# A nanobody against a fish C-type lectin domain

A tryptophan on a beta strand marks this binding site, forming an aromatic patch with a second tryptophan and a phenylalanine. The target is a C-type lectin domain-containing protein from Percomorphaceae. Structures and outcomes are computed, not measured: each change is judged by how a structure prediction rates the interface.

Target sequence: MCYDEDLVLVKENKTWEEALEHCRSLKEGNRYDLATLITPVDHNYARERAKHATTEEVWTGLRYLGDEWVWSAGEPVRYPDTPGCPGRRCGVLEKNSDSLFGVRDCGQRKNFFCYKEPDGG

Starting nanobody: EVQLVESGGGLVQPGGSLTLSCAASGFTYEIINDAWYRQAPGKKRELVAGIASGGRTYYDDSVKGRFTISRDNAKNSVYLQMNSLRAEDTAVYYCARIVIDYRDKGHYVWGQGTLVTVSS

The two are predicted to dock like this:
Amino acid sequence: MCYDEDLVLVKENKTWEEALEHCRSLKEGNRYDLATLITPVDHNYARERAKHATTEEVWTGLRYLGDEWVWSAGEPVRYPDTPGCPGRRCGVLEKNSDSLFGVRDCGQRKNFFCYKEPDGG
Amino acid sequence: EVQLVESGGGLVQPGGSLTLSCAASGFTYEIINDAWYRQAPGKKRELVAGIASGGRTYYDDSVKGRFTISRDNAKNSVYLQMNSLRAEDTAVYYCARIVIDYRDKGHYVWGQGTLVTVSS
Repeated sequence: MCYDEDLVLVKENKTWEEALEHCRSLKEGNRYDLATLITPVDHNYARERAKHATTEEVWTGLRYLGDEWVWSAGEPVRYPDTPGCPGRRCGVLEKNSDSLFGVRDCGQRKNFFCYKEPDGG
Repeated sequence: EVQLVESGGGLVQPGGSLTLSCAASGFTYEIINDAWYRQAPGKKRELVAGIASGGRTYYDDSVKGRFTISRDNAKNSVYLQMNSLRAEDTAVYYCARIVIDYRDKGHYVWGQGTLVTVSS
């Protein structure tokens, strides 16, 4: 693929929140976030890159916010814990599966994808 | 098992309008989003519009301002209102749903497609 330089695999094991902070701390005038994978082409592209991951699954920007699934790219960094809410649900790319994604507890530690966000809408 | 059936395609003149419908039936897993894709002859299937389970919508740049996706949960249906149609909108339009199954894995469910032809 000719356009893979904007997708960065980070081979550090972090929780989803730590991974989000890592991606957003990649400065130098660029806006990075956890990767948004919408189309089957995006998923296949990321899965090929994920072959280099040191974990079986790689965090993406997919997250459940109590009443809906969202991509992190359009949201503030801060996400307060909800008292009495068991298990946070976040999306992974599974490198050895034909599924589009898996759902895991956000507190697990995994490699992750950062993606350079396009400038403004 | 979820099944999706599209309807509403047909022949329309440039500048015209059509409403595509997608009726869902069958066993329901947790729904992530519904979307419309299209495939023109000799081209790859491309995303047109999507609507998340919480109602957030997104559109391909080529259709912003002209197409509107909506969902009616009571009718278990998803719609694509297409206005100001152009010849380049000619394609087979597919309804798609992303669900999470009992194994916590995401999958597409696809409809059979409905043909939209924009021609004089």

The binder reaches target W69 and F101 with CDR1 and CDR3, and its CDR3 backbone hydrogen-bonds to target L100, F101 and V103. Every replacement is in the binder, and each variant is made from and compared with the template, the best design so far.

## The aromatic patch and its rim

The first variant combines I32->L, R56->K and I98->E. I32 rests against target W69 and F101, R56 grazes target W71 and G74, and I98 lies on target L100 and F101. Predicted affinity decreases. No reliable pose emerges; putting a charged glutamate against nonpolar side chains is a plausible cause, though it is not isolated.

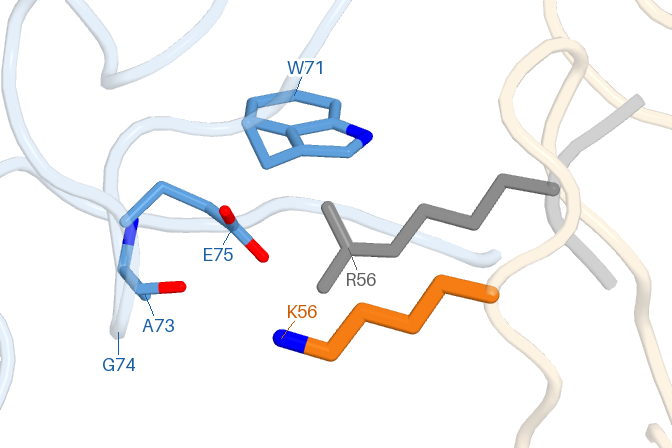
R56->K near target W71, A73, G74 and E75, with the old side chain gray, the new one orange and target residues blue. In every panel, a dashed line is a polar contact in that particular model; the discussion ignores those that don't recur across predictions.

Next come E30->W, A52->S and S53->F. E30 hydrogen-bonds to target W69 and forms a salt bridge with target R89. A52 and S53 brush target W69, and S53 also skims target E68. This variant ranks worse. Its placement is uncertain, so contacts cannot show whether either new ring crowds the interface.

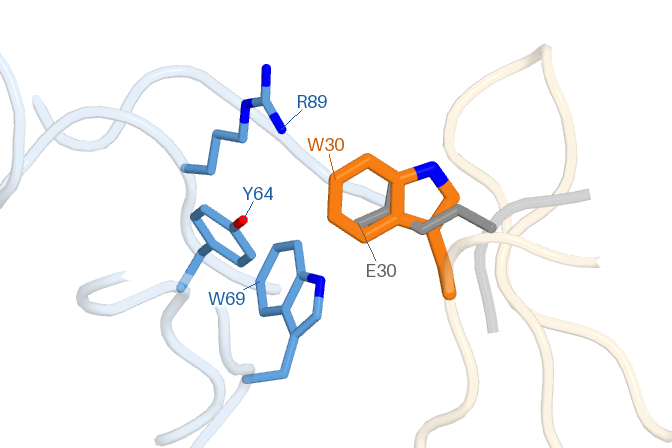
E30->W with target Y64, W69 and R89.

G54->A and G106->N replace two glycines. G54 lightly touches target E68, while G106 pairs its backbone with that of target L100 and F101. Predicted affinity decreases, and the starting design remains the template. There is no dependable pose, but a side chain at 106 may obstruct the close approach of the backbones.

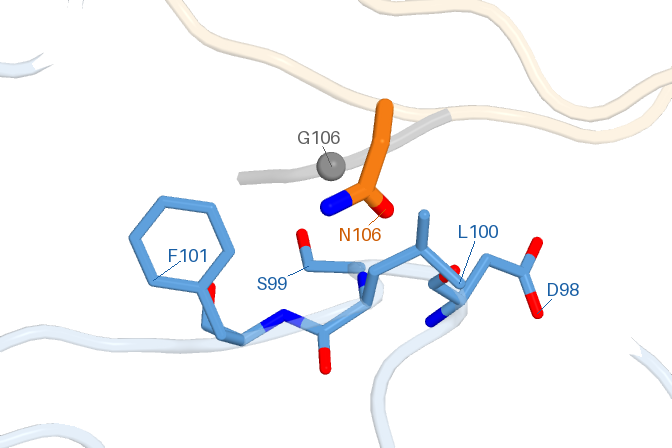
G106->N with target D98, S99, L100 and F101.

Another variant carries G54->I, I98->M and I100->V. G54 sits at the edge of target E68, I98 meets target L100 and F101, and I100 covers target W69, F101 and V103. It ranks better and becomes the template.

I54 now reaches target V70, M98 lies on target F101, and V100 keeps the isoleucine's partners. Binder I32 gains target L62, and binder S53 and R56 hydrogen-bond to the target backbone at W69 and A73, respectively, while binder H107 leaves target S99. A better-seated CDR2 may contribute, although the replacements share the credit.

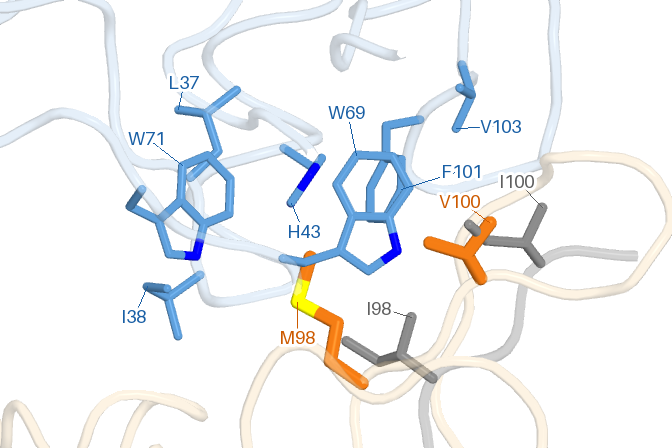
I100->V and I98->M among target residues including I38, W69, W71, F101 and V103.

I31->R and H107->Y alter marginal contacts, I31 with target W69 and H107 with target L100. Predicted affinity increases, and both are carried forward. The new side chains remain just as peripheral, so their own contacts do not explain the gain. Elsewhere, binder N33 hydrogen-bonds to target W71, binder Y37 meets target T39, and binder I54 makes a backbone hydrogen bond to target E68, suggesting a small shift in fit.

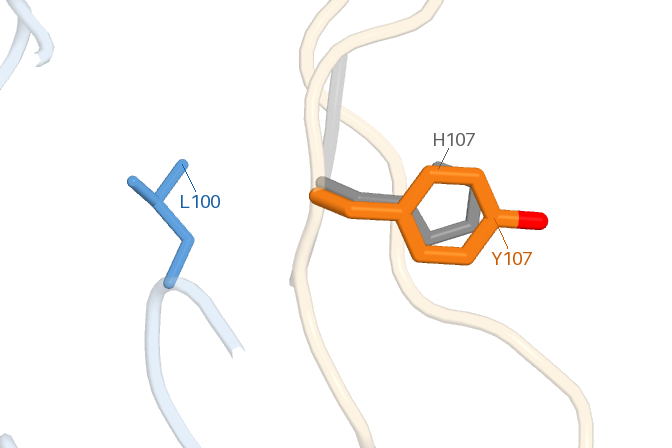
H107->Y beside target L100.

## The CDR3 strand and its neighbours

V100->N and G106->A come together. V100 sits on target W69 and F101, and G106 bonds to the target backbone at L100 and F101. The pair ranks far worse. Without a credible pose, two explanations remain open: a polar amide on the aromatic patch, or a methyl group crowding the backbone pairing.

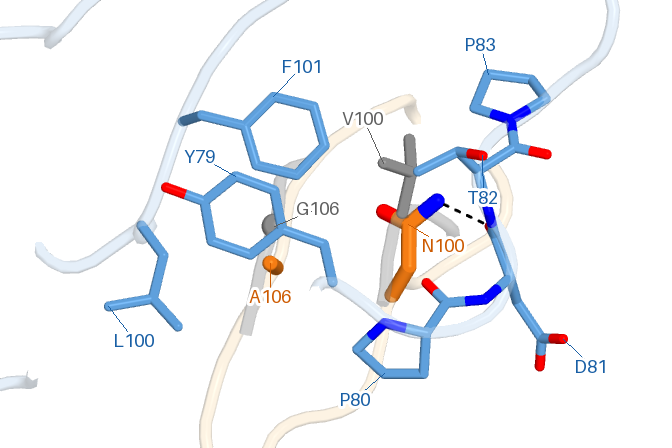
V100->N and G106->A with target Y79 through P83, L100 and F101.

The next variant pairs I32->Y with Y108->E. I32 nestles among target L62, W69 and F101. Y108 hydrogen-bonds to the backbone of target I38 and leans on target T39, P40 and L100. Predicted affinity decreases sharply, and the binder finds no settled position. Tyrosine may be too large at 32, and glutamate probably cannot reproduce the ring's packing at 108.

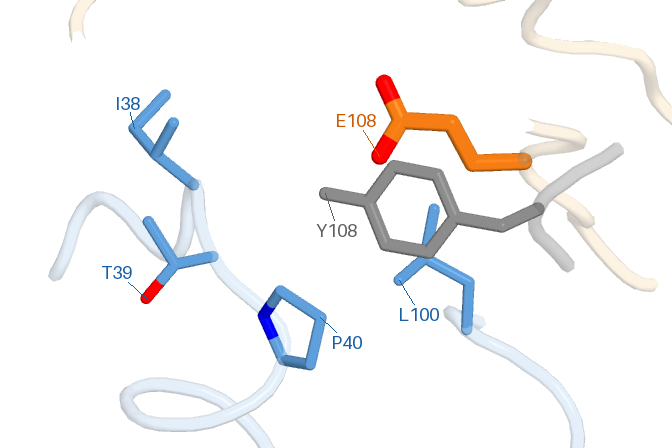
Y108->E with target I38, T39, P40 and L100.

K105->A and Y107->F flank binder G106. K105 forms a salt bridge with target E94, touches target S99 and lies near the like charge of target R104; Y107 only grazes target L100. This combination ranks far worse.

A105 merely skims target S99 and F101, as F107 does target L100 and F101. Binder Y58 gains target I38, but binder Y37 loses target P40 and binder M98 loses target I38. Removing the lysine's long side chain or the tyrosine's hydroxyl may change how CDR3 settles.

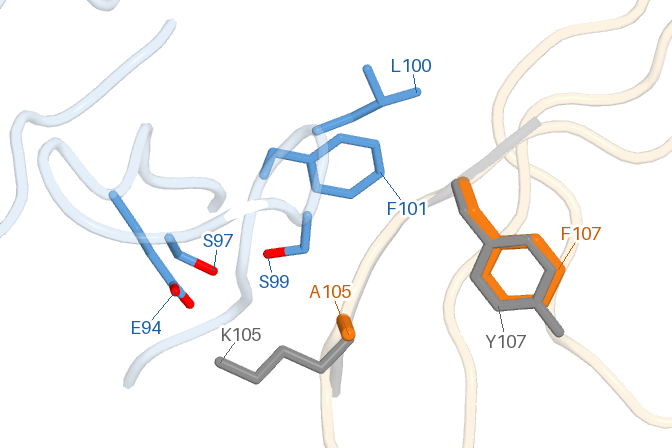
K105->A and Y107->F with target E94, S97, S99, L100 and F101.

I32->W, T57->Q and G106->L span all three loops. I32 contacts target L62, W69 and F101, T57 has no lasting partner, and G106 pairs with the target strand. A large decrease in predicted affinity follows. The pose is unresolved, but added bulk at 32 or 106 seems a likelier cause than the change at 57.

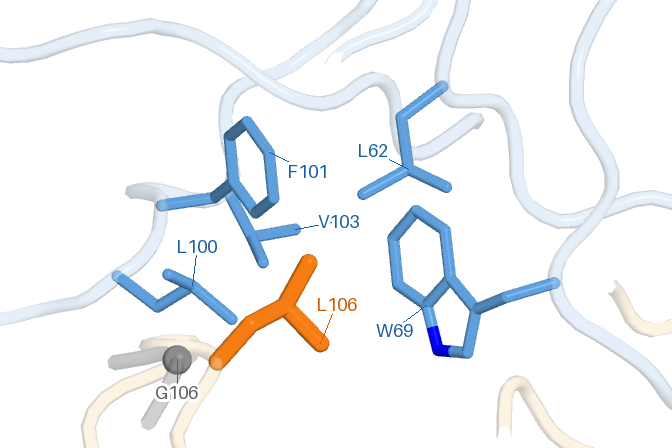
G106->L with target L62, W69, L100, F101 and V103.

D104->G and G106->A both fall on the paired backbone. D104 lies against target V103, bonds to its backbone and forms a salt bridge with target R89; G106 bonds to target L100 and F101. The variant ranks far worse, with no trustworthy pose. Glycine at 104 removes the charge and may loosen the loop, adding to any crowding at 106.

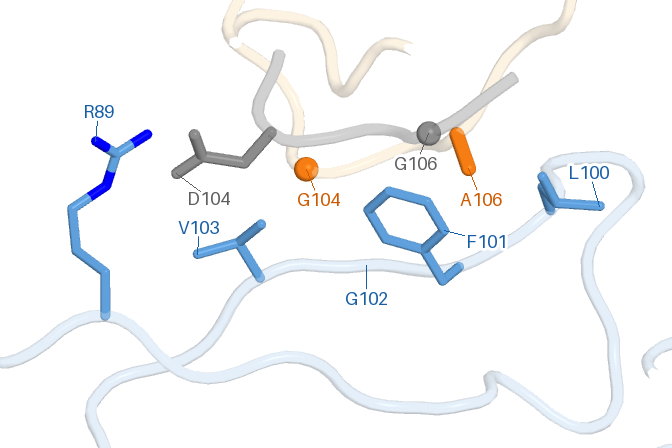
G106->A and D104->G, laid onto the template's pose, with target R89 and L100 through V103.

With G106->F and Y108->L, the affected contacts are the glycine's backbone pairing and the tyrosine's hold on target I38, T39, P40 and L100. Predicted affinity decreases steeply. The complex is poorly defined, but leucine lacks tyrosine's hydrogen-bonding hydroxyl, and a ring at 106 may push the strands apart.

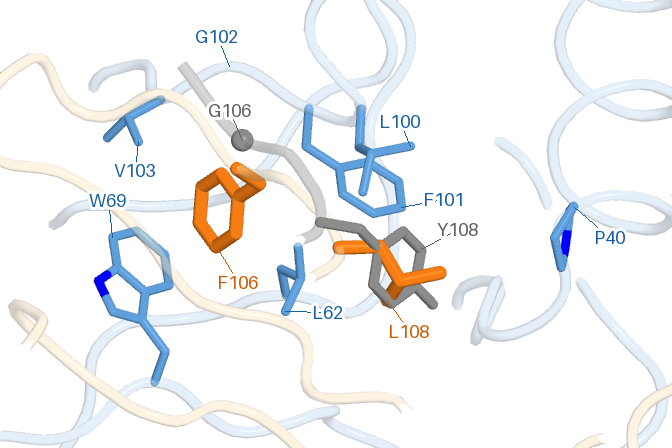
G106->F and Y108->L with target P40, L62, W69 and L100 through V103.

I54->Y, V100->L and G106->A each enlarge a residue. I54 touches target E68, V70 and E75 and has a backbone hydrogen bond to E68. V100 meets target W69 and F101, and G106 lies along the target strand. The result ranks far worse and cannot be placed reliably. Alanine at 106 is again a suspect, though either other replacement could contribute.

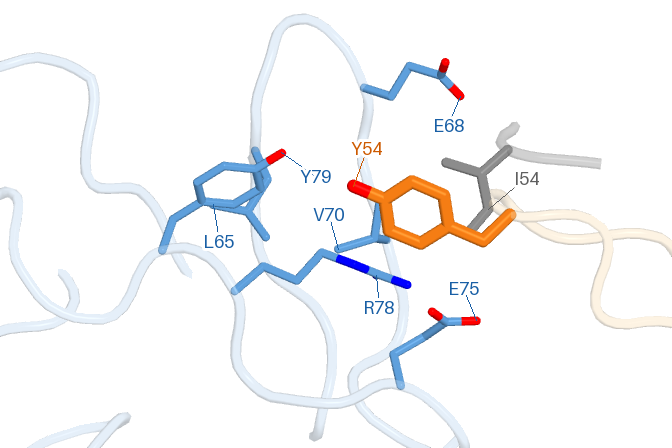
I54->Y with target L65, E68, V70, E75, R78 and Y79.

## Around the target's tryptophans

E30->Y and N33->F exchange polar CDR1 residues for rings. E30 hydrogen-bonds to target W69 and pairs with the charge of target R89, while N33 hydrogen-bonds to target W71. Predicted affinity increases greatly, making this the template.

Y30 lies against target Y64 and W69, and F33 against target I38 and W71. Binder I32 and Y58 also gain target W71, with Y58 reaching target I38 too. The bonds from binder I54 to target E68 and from binder K105 to target E94 disappear, so that salt bridge looks dispensable here. Broader nonpolar cover of the tryptophans probably outweighs the lost polar contacts, though neither ring is tested alone.

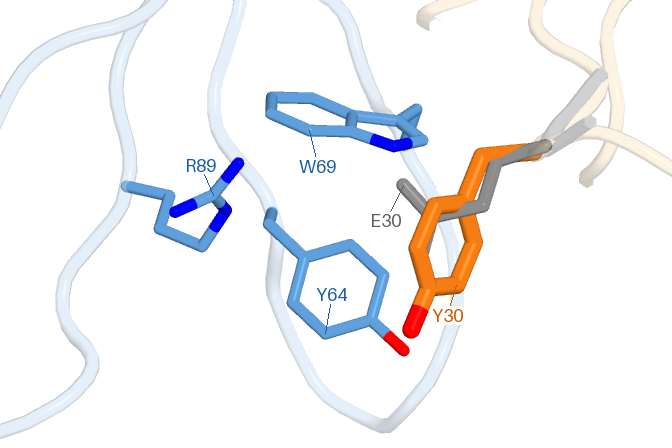
E30->Y with target Y64, W69 and R89.

Y30->R, M98->L and G106->N are then combined. Y30 covers target Y64 and W69, M98 spans target I38, W71 and F101, and G106 maintains the backbone pairing. The variant ranks far worse. No clear pose is available, so lost ring packing, leucine's branched shape and crowding at 106 all remain possible causes.

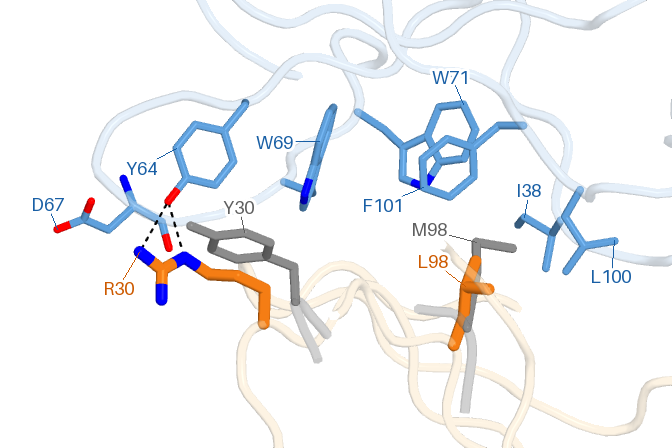
M98->L and Y30->R among target residues including I38, Y64, W69, W71 and F101.

Another combination is F33->N, I54->D and G106->A. F33 rests on target I38 and W71, I54 on target E68 and V70, and G106 bonds to target L100 and F101. Predicted affinity decreases markedly, leaving the placement uncertain. Besides giving up a ring and the glycine, this variant may suffer repulsion between binder D54 and target E68.

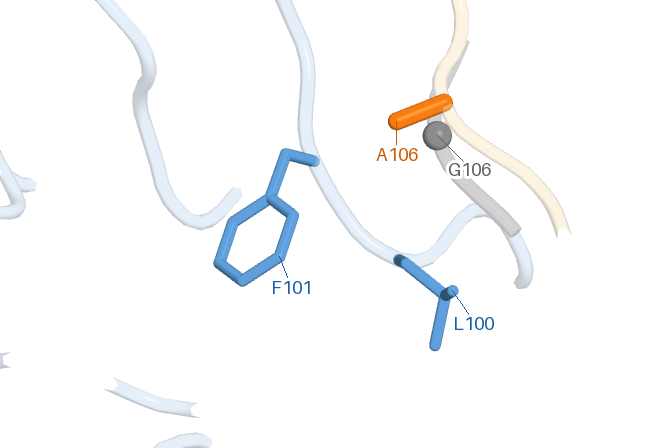
G106->A with target L100 and F101.

## The whole interface

The best design is the variant that introduces E30->Y and N33->F, which also inherits I31->R, G54->I, I98->M, I100->V and H107->Y. It ranks far better than the start, and its interface is predicted with confidence.

Final nanobody: EVQLVESGGGLVQPGGSLTLSCAASGFTYYRIFDAWYRQAPGKKRELVAGIASIGRTYYDDSVKGRFTISRDNAKNSVYLQMNSLRAEDTAVYYCARMVVDYRDKGYYVWGQGTLVTVSS

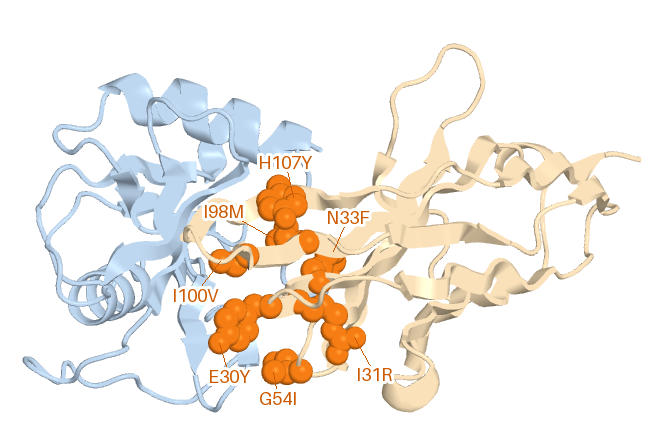
The final complex, with the target pale blue, the binder pale orange and side chains that differ from the start as orange spheres.

The predictions favor nonpolar cover over target W69, W71 and F101: aromatic rings at binder 30, 33 and 58, and moderately sized aliphatic side chains such as I32, M98 and V100. At the rim, binder I54 reaches target V70, while binder S53 and R56 supply hydrogen bonds. Binder Y108, with framework Y37 and L47, covers target I38 through P40.

They also favor a CDR3 that runs backbone to backbone with the target strand, retaining binder D104, K105 and especially G106. Every variant that replaces this glycine ranks worse, although none changes it alone. With the same caution about combined replacements, the predictions argue against large rings at binder 32, acidic residues at 54, 98 or 108, and a polar side chain at 100.